Side-chain replacements in an antibody Fv modelled against a Fels-1 prophage protein-like target

The target is a bacterial Fels-1 Prophage Protein-like protein, or one domain of it: MPMKIPFLVLALAATAAQAAPALRTPQAGVLCDRYFCADQQGVSGELTRKYLGAEAAASLAAQGDFDRSAFTYANGVFCDTRERVCREDRYFDPDGKRSGAVDPVHTRLLFPQ

The starting Fv pairs heavy chain (HC) and light chain (LC) variable domains: VH: QVQLQESGPGLVKPSETLSLTCTVSGFAVSDRHNHWVRQAPGKGLEWLGVIKNDGSTKYNTPFTSRLTISVDTSKNQFSLKLSSVTAADTAVYYCAREFLNTLDHWGQGTLVTVSS VL: EIVLTQSPDFQSVTPKEKVTITCRASQSVGKYLHWYQQKPDQSPKLLIKHATYLQSGIPSRFSGSGSGTDFTLTINSLEAEDAATYYCQQNGMWPLTFGQGTKLEIK

In silico complex, binder last:
């Protein structure tokens, strides 16, 4: 019954979301969207200014204090520097388990070892 | 400057569909998770659901059969449809964006009354 | 779903006093607990994010503490404009939930 492969391929292609802006890796261990940059220490105003410019850095600073160690990029990827992991989202399901699977590509980009 | 603005009919008849649109500016609707929250008169806040940046949705349990949240990236809008409404659906409806893991900006809210 | 229980439901307070509002979660939400202020006929305004972080533009008399299941919003030296309803909200676990609210009135 060789028909299952064609359905799986078509279904996966049909469910692809509209492309969000790709994340940039301007330097090893630095990961940016168009709004901010972070490294393994978290969201960084200095890295944001360096790689995204003064306007982006000012916009980030206008947010005031916030938890810089756990954050979601514009493409939806959530990263937690305490756990040293990136995930598809930051939420938990009602059973207490993570709803977002580990994202190994972004995890390696932000936490190179 | 980040802004969100709800729009839609303020009066809806029972059994019909409540339809609202949130127009956003200062950010791309596809760069954030975007939420709907409502508040019945004199009552607390109730989360309805979210449309994630990838277009997928999550709905609060009582609403899973009646609620649809959708996005129109070309107009920078996201929308709510709630079918089969009753008087219990009379509320102020808010849209809100999620940024840095919080609902940091909210629309001003729009009252929808369900009445014959 | 996570139930957030606020205490008290309402409080009449004198200006300059310290006010404490608590929020207890039925399960741990870690630090994913936020506080909102809502004045009559207005949308909610974010006060405290991730339990302890003061939102930009919010007066320093507001502070938050706690993690896991027990959280506190504190208003040091209450001002008249602080008369409002206050909500805690968790966004760590689906579905997102709010506390029932705490209404503060000025004596």
């Amino acid at each position: 019954m060789p028909m299952k492969i064609p359905f799986l391929v078509l279904a996966l292609a049909a469910t692809a979301a509209q492309a969000a802006p790709a994340l940039r890796t301007p330097q090893a261990g630095v990961l940016c969207d168009r709004y901010f940059c972070a490294d393994q220490q978290g969201v960084s105003g200095e890295l944001t200014r360096k790689y995204l410019g003064a306007e982006a850095a000012a916009s980030l600073a206008a947010q005031g204090d916030f938890d810089r160690s756990a954050f979601t990029y514009a493409n939806g990827v959530f990263c937690d520097t305490r756990e040293r992991v990136c995930r598809e989202d930051r939420y938990f399901d009602p059973d207490g388990k993570r709803s977002g699977a580990v994202d190994p590509v972004h995890t390696r980009l932000l936490f190179p070892q | 400057q980040v802004q969100l603005q709800e729009s839609g009919p303020g009066l809806v008849k029972p059994s019909e569909t409540l339809s609202l649109t949130c127009t956003v500016s200062g950010f791309a609707v596809s760069d954030r998770h975007n939420h709907w929250v409502r508040q019945a008169p004199g009552k607390g806040l109730e989360w309805l659901g979210v449309i994630k940046n990838d277009g997928s949705t999550k709905y609060n349990t009582p609403f899973t059969s009646r609620l649809t949240i959708s996005v129109d990236t070309s107009k920078n809008q996201f929308s709510l449809k709630l079918s089969s409404v009753t008087a219990a659906d009379t509320a102020v409806y808010y849209c809100a964006r999620e940024f840095l893991n919080t609902l940091d900006h909210w629309g001003q809210g729009t009252l929808v009354t369900v009445s014959s | 779903e996570i139930v957030l229980t606020q205490s008290p439901d309402f409080q009449s307070v004198t200006p300059k006093e310290k006010v404490t509002i608590t929020c207890r979660a039925s399960q741990s939400v870690g630090k994913y607990l936020h506080w909102y202020q809502q004045k009559p006929d207005q949308s909610p305004k974010l006060l405290i994010k991730h339990a302890t972080y003061l939102q930009s533009g919010i007066p320093s008399r507001f502070s938050g503490s706690g993690s896991g299941t027990d959280f506190t919003l504190t208003i040091n030296s209450l001002e008249a404009e602080d008369a409002a309803t206050y909500y805690c909200q968790q966004n760590g676990m689906w579905p997102l939930t709010f506390g029932q609210g705490t209404k503060l009135e000025i004596k």

Binder residues always carry HC or LC, and unprefixed residues are the target's. Numbering is sequential along each chain. All structures and binding outcomes here are computed predictions, not measurements.

The site consists mostly of loops. Initially, CDR-H1 meets Arg34 and Tyr35, CDR-L2 lies along Ala62 to Asp67, and CDR-L3 follows Arg90 to Pro94. CDR-H3 reaches Gln63, Phe66, Arg90 and the strand bearing Thr72. Each step is compared with the baseline, the best design up to that point.

Were the starting binder to take on HC D31S, HC L100M and LC S56N, the result would be a large predicted loss of binding. Originally, HC Asp31 pairs with Arg34, HC Leu100 rests against Gln63 and Phe66, and LC Ser56 hydrogen-bonds to the Ala62 backbone. The variant cannot be placed reliably, so the cause remains open, and the baseline stands.

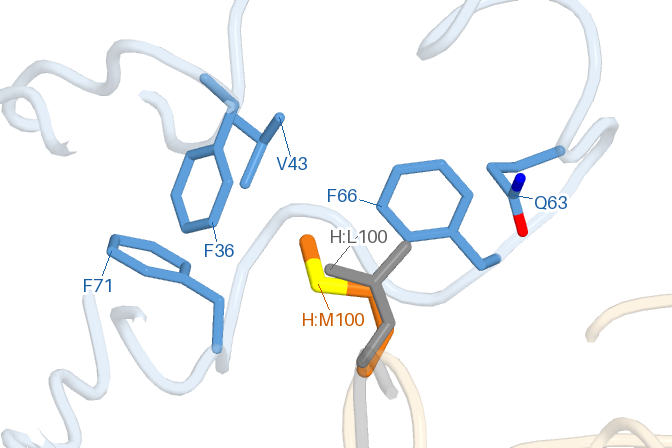
HC L100M is shown with the old side chain in gray, the new in orange, and target residues including Phe36, Gln63 and Phe66 in blue. Throughout, dashed lines are the polar contacts of just the one model drawn; a bond that most other predictions lack is treated as absent in the text.

Variant HC N101D gives a large gain in predicted affinity and becomes the baseline. The asparagine hydrogen-bonds to Thr72, Arg90 and the Ala70 backbone, whereas the similarly sized aspartate forms a salt bridge with Arg90. Charge pairing plausibly drives the gain, although the pose also shifts: LC Lys31 reaches Asp67 and the Ala70 backbone, LC Tyr32 meets Phe92, and HC Lys52 leaves Asp89.

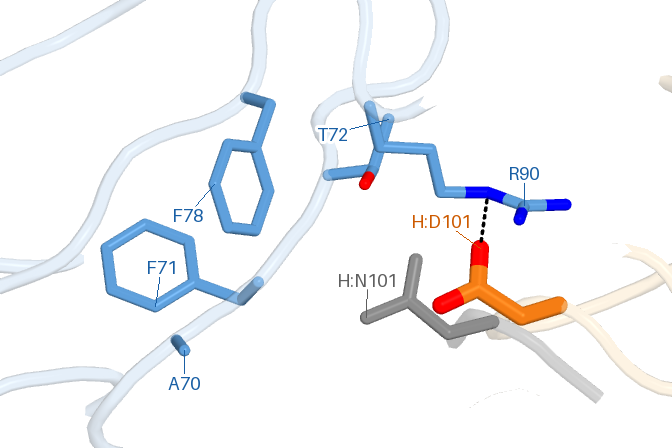
HC N101D is shown with target Ala70, Thr72 and Arg90.

Relative to this baseline, LC Q27Y, V29L and G92I are predicted to be detrimental to binding, and are dropped. LC Ile92 keeps the backbone hydrogen bond to Phe92 and adds packing, but LC Tyr27 loses the glutamine's bond to the Pro94 backbone. The binder also moves, undoing the recent contacts of LC Lys31 and LC Tyr32, which may outweigh the added packing.

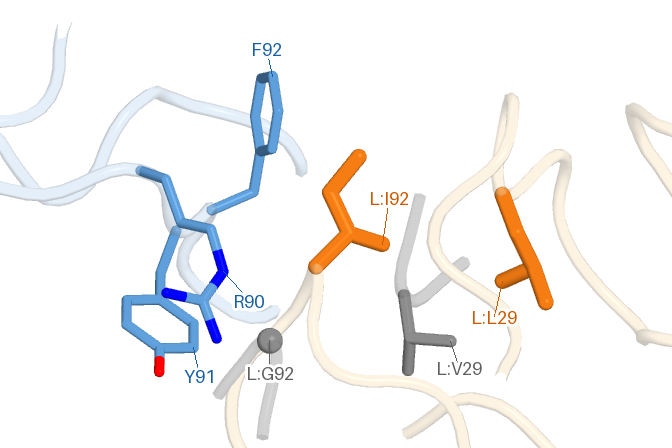
LC G92I and V29L are shown with target Arg90, Tyr91 and Phe92.

The expectation for HC D31V, N53Y and D54S is weaker binding, so the baseline holds. Valine cannot maintain the salt bridge to Arg34 or the hydrogen bond to Tyr35. In a shifted pose, HC Tyr53 and HC Ser54 both reach Glu88, while HC Leu100 leaves Phe66. The new contacts apparently do not repay those surrendered.

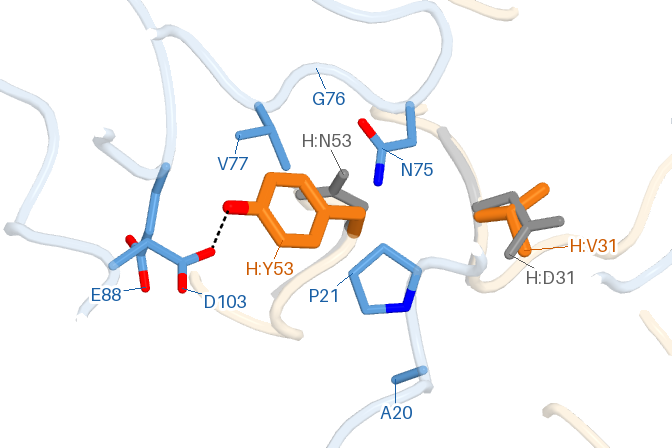
HC N53Y and D31V are shown with target Ala20, Asn75, Gly76 and Glu88, the old binder overlaid on the new pose.

Introducing HC D31N with LC V29W and W94S would bring a large predicted loss of binding, and none is kept. Neutral HC Asn31 only grazes Arg34 and Tyr35, and LC Ser94 lacks the tryptophan's packing against Tyr91. Either loss could matter, and the new contacts of LC Trp29 with Phe92 and Gly96 do not appear to compensate.

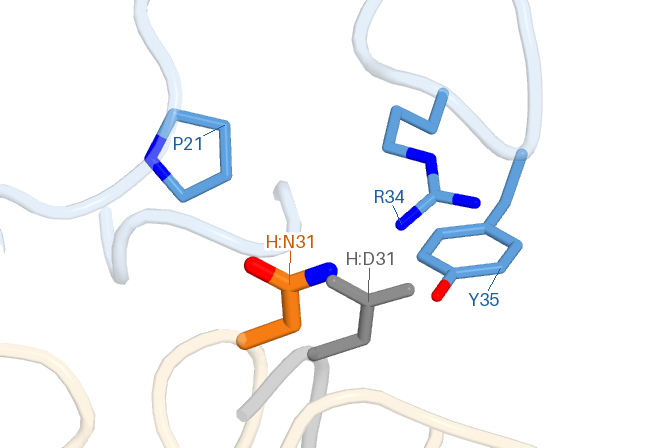
HC D31N is shown with target Pro21, Arg34 and Tyr35.

The variant carrying HC D31Q with LC K31V and K49H falls sharply in predicted affinity and is set aside. It removes the charges that pair with Arg34 and Asp67, along with the framework lysine that hydrogen-bonds to the backbone of Gln63 and Asp65. No dependable structure emerges, so these losses are only candidate explanations.

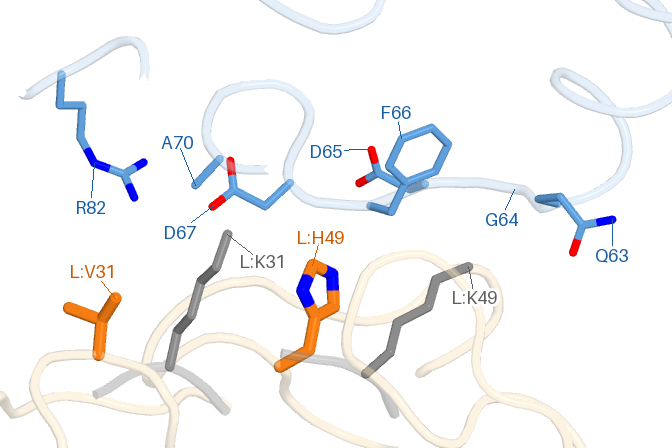
LC K49H and K31V are shown with target Gln63 to Asp67 and Ala70.

HC R32Q and D101G with LC K49L are predicted to be strongly detrimental to binding, leaving the baseline in place. Glycine forfeits the salt bridge to Arg90, and HC Gln32 makes only slight contact with Tyr35. LC Leu49 still lies against Phe66, but its side chain cannot donate hydrogen bonds to the neighbouring backbone. Lost polar anchoring is a likely cause.

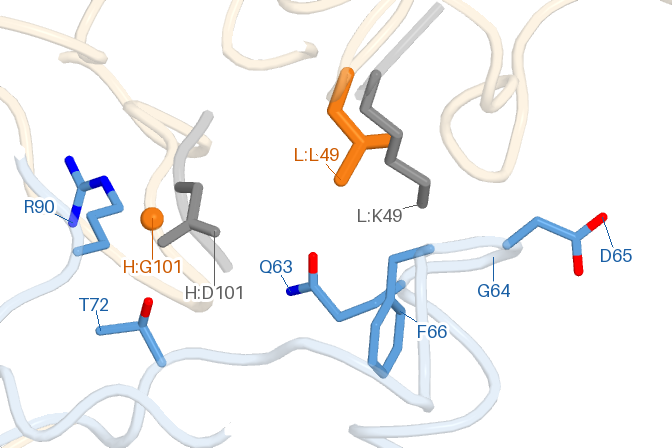
LC K49L and HC D101G are shown with target Gln63, Asp65, Phe66 and Arg90.

For LC N91D alone, the expectation is essentially unchanged binding, and the baseline is retained. The aspartate keeps the backbone hydrogen bond to Arg90 and adds a salt bridge, while HC Asp101 gains a hydrogen bond to Thr72. Arg90 already has acidic company, so the added attraction may just offset the cost of removing water from another carboxylate.

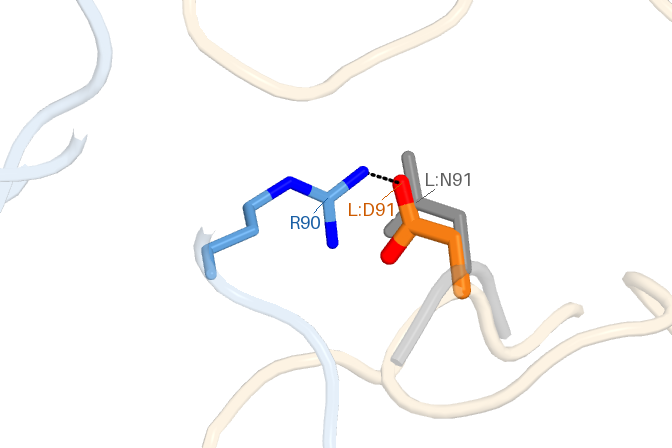
LC N91D is shown with target Arg90.

Were the binder to adopt LC K31H, H50W and Y53F, predicted binding would be far weaker, so the set is discarded. LC Trp50 adds packing against Phe66 and Asp67, and LC Phe53 preserves the tyrosine's contacts. LC His31, however, loses the bonds to Asp67 and the Ala70 backbone, suggesting that aromatic surface substitutes poorly for a long, charged lysine here.

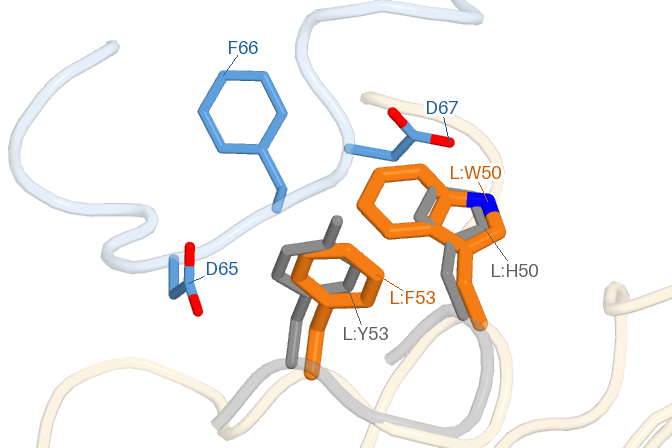
LC Y53F and H50W are shown with target Asp65, Phe66 and Asp67.

Combining HC D31M and D101E with LC H50Y gives a large loss of predicted affinity, and the baseline stays. Methionine lies against Arg34 and Tyr35 without a salt bridge. Yet the longer HC Glu101 still pairs with Arg90, and LC Tyr50 gains contact with Phe66, so the contacts do not readily explain the size of the loss.

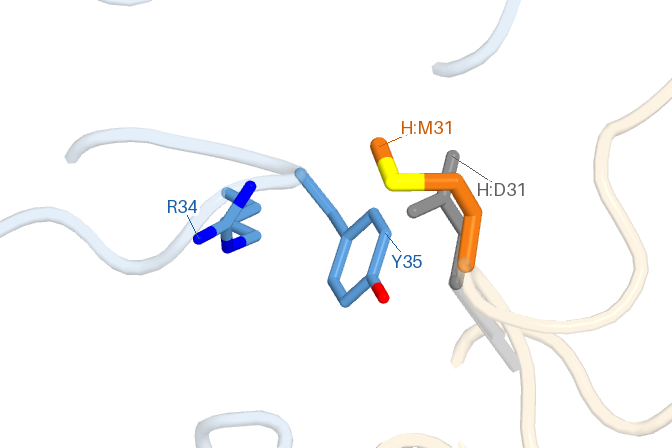
HC D31M is shown with target Arg34 and Tyr35, the old binder overlaid on the new pose.

HC A28P with LC S56P and N91D is predicted to benefit binding, and all three enter the baseline. LC Pro56 settles against Gln63, where serine makes only glancing contact, and HC Pro28 brushes Arg34 and Tyr35. LC Asp91 again pairs with Arg90. Since that replacement is neutral alone, the prolines probably contribute, perhaps by stiffening their loops, though their shares cannot be separated.

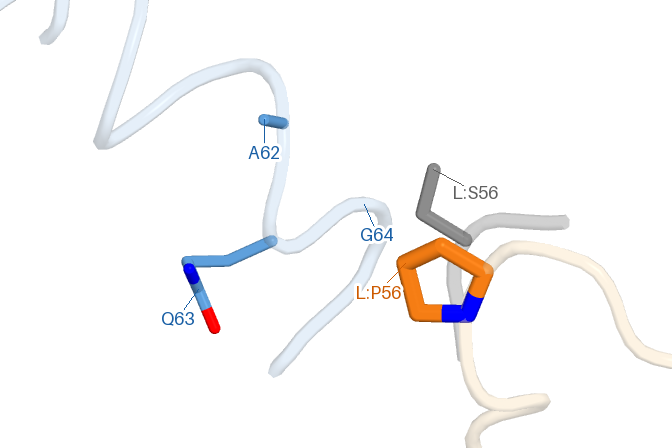
LC S56P is shown with target Ala62, Gln63 and Gly64.

The next step, HC R32Y with LC Y32E and Y53H, is expected to weaken binding and is not carried forward. HC Tyr32 maintains contact with Tyr35. LC Glu32 adds a salt bridge to Arg90 but gives up the tyrosine's contacts with Phe92 and Arg98, while LC His53 loses touch with Asp67. More charge around Arg90 seems not to replace this aromatic coverage.

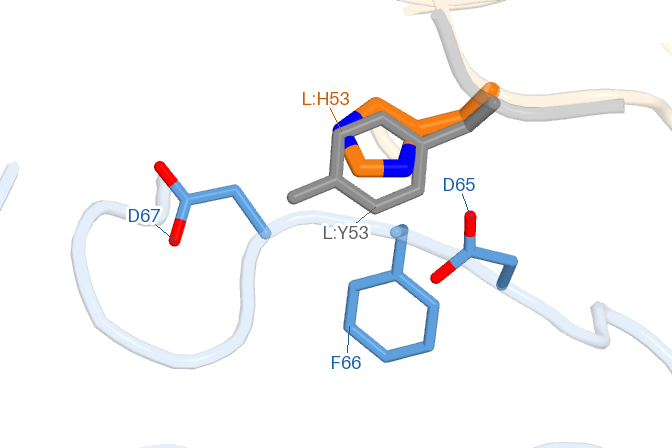
LC Y53H is shown with target Asp65, Phe66 and Asp67.

With HC K52R, HC F99Y and LC M93E, the result would be a large predicted loss of binding, so the baseline is unchanged. Neither residue at HC position 52 holds the target steadily, and HC Tyr99 adds contact with Tyr35. LC Glu93 abandons the methionine's packing against Asp93 and Pro94, and the adjacent backbone bond to Phe92 disappears. Repulsion from Asp93 is a plausible cause.

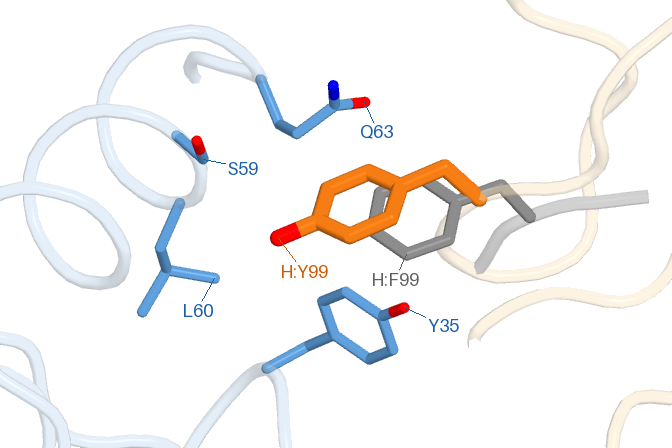
HC F99Y is shown with target Tyr35, Leu60 and Gln63.

The variant with HC N53Y, LC M93R and LC W94V loses predicted affinity and is also dropped. HC Tyr53 trades a hydrogen bond to the Ala74 backbone for one to that of Asn75. LC Arg93 lies against Phe92 and Pro94, and LC Val94 still meets Tyr91. The small valine may cover that ring less well, but the contacts identify no clear cause.

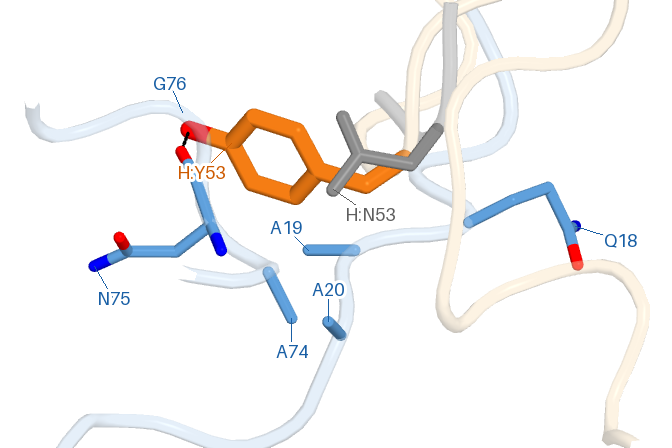
HC N53Y is shown with target Ala20, Ala74, Asn75 and Gly76.

HC D31Y, R32F and N53S are predicted to be roughly neutral for binding, and are not adopted. HC Phe32 keeps contact with Tyr35, and HC Ser53 keeps the bond to the Ala74 backbone. HC Tyr31 loses the salt bridge but spreads over Pro21, Arg34 and Tyr35, suggesting that broad packing can stand in for charge in this combination.

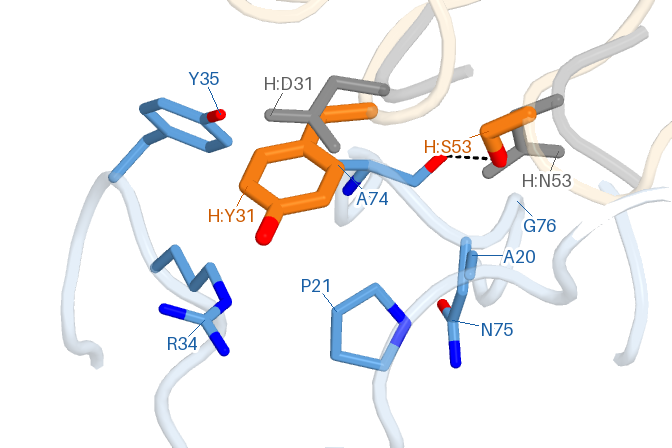
HC D31Y and N53S are shown with target Pro21, Arg34, Tyr35 and Ala74.

The expectation for HC R32L with LC W94L and L96Y is stronger binding, and this variant becomes the baseline. LC Tyr96 hydrogen-bonds to Arg90 and Tyr91 and rests against the latter, where leucine has no stable contact. LC Leu94 preserves packing with Tyr91, and HC Leu32 touches Ala74 as well as Tyr35. The tyrosine's reach and hydroxyl offer an attractive explanation, but no variant isolates it.

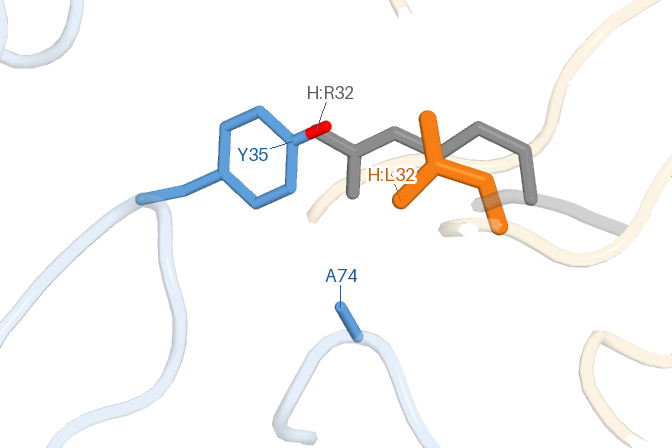
HC R32L is shown with target Tyr35 and Ala74.

Were the binder to take on LC P56T, predicted binding would hardly change, so proline stays. Threonine exchanges packing against Gln63 and Gly64 for hydrogen bonds to the backbone from Ala62 to Gly64, apparently an even trade.

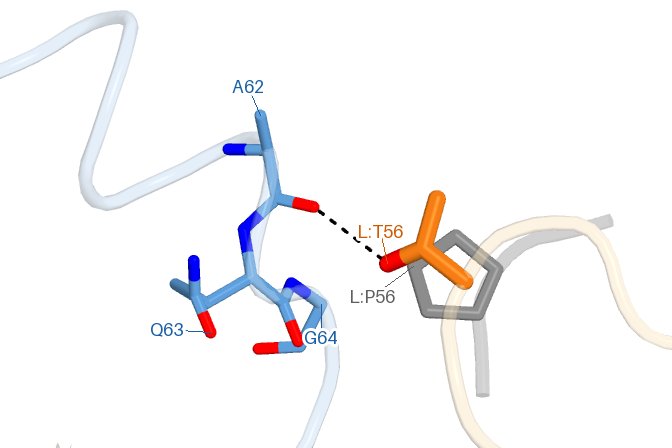
LC P56T is shown with target Ala62, Gln63 and Gly64.

The best design overall, predicted to bind far better than the start, carries HC A28P, R32L and N101D with LC S56P, N91D, W94L and L96Y: VH: QVQLQESGPGLVKPSETLSLTCTVSGFPVSDLHNHWVRQAPGKGLEWLGVIKNDGSTKYNTPFTSRLTISVDTSKNQFSLKLSSVTAADTAVYYCAREFLDTLDHWGQGTLVTVSS VL: EIVLTQSPDFQSVTPKEKVTITCRASQSVGKYLHWYQQKPDQSPKLLIKHATYLQPGIPSRFSGSGSGTDFTLTINSLEAEDAATYYCQQDGMLPYTFGQGTKLEIK

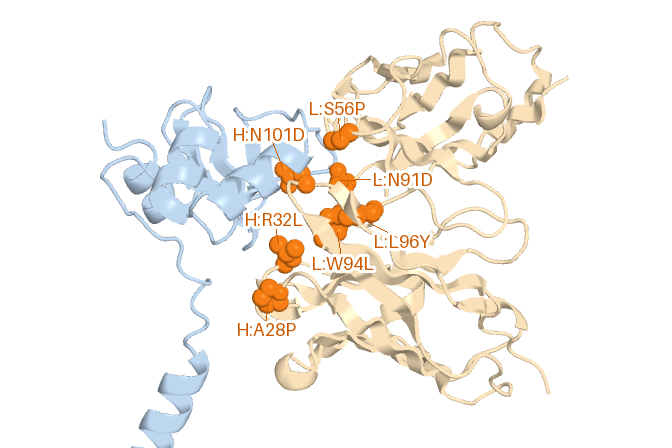
The final complex is shown with the target in pale blue, the binder in pale orange, and side chains that differ from the start as orange spheres.

The predictions favor a binder organized around Arg90. Aspartate at HC 101 has the clearest support, and is joined there by HC Glu98 and LC Asp91, although extra acid alone brings no evident gain. Along Tyr91 to Pro94, the favored side chains are tyrosine at LC 32 and 96, methionine at LC 93 and a sizeable hydrophobic residue at LC 94. The stretch from Gln63 to Asp67 appears to suit lysines at LC 31 and 49, packing from HC Leu100 and LC Tyr53, and proline or threonine at LC 56. Near Arg34 and Tyr35, the predictions favor HC Asp31 and HC Leu32, with aromatic residues tolerated in one combination.

They disfavor removing those lysines, placing an acid beside Asp93, and shrinking the side chain at LC 94 to serine or valine. These cautions rest on grouped replacements, so each is an inference.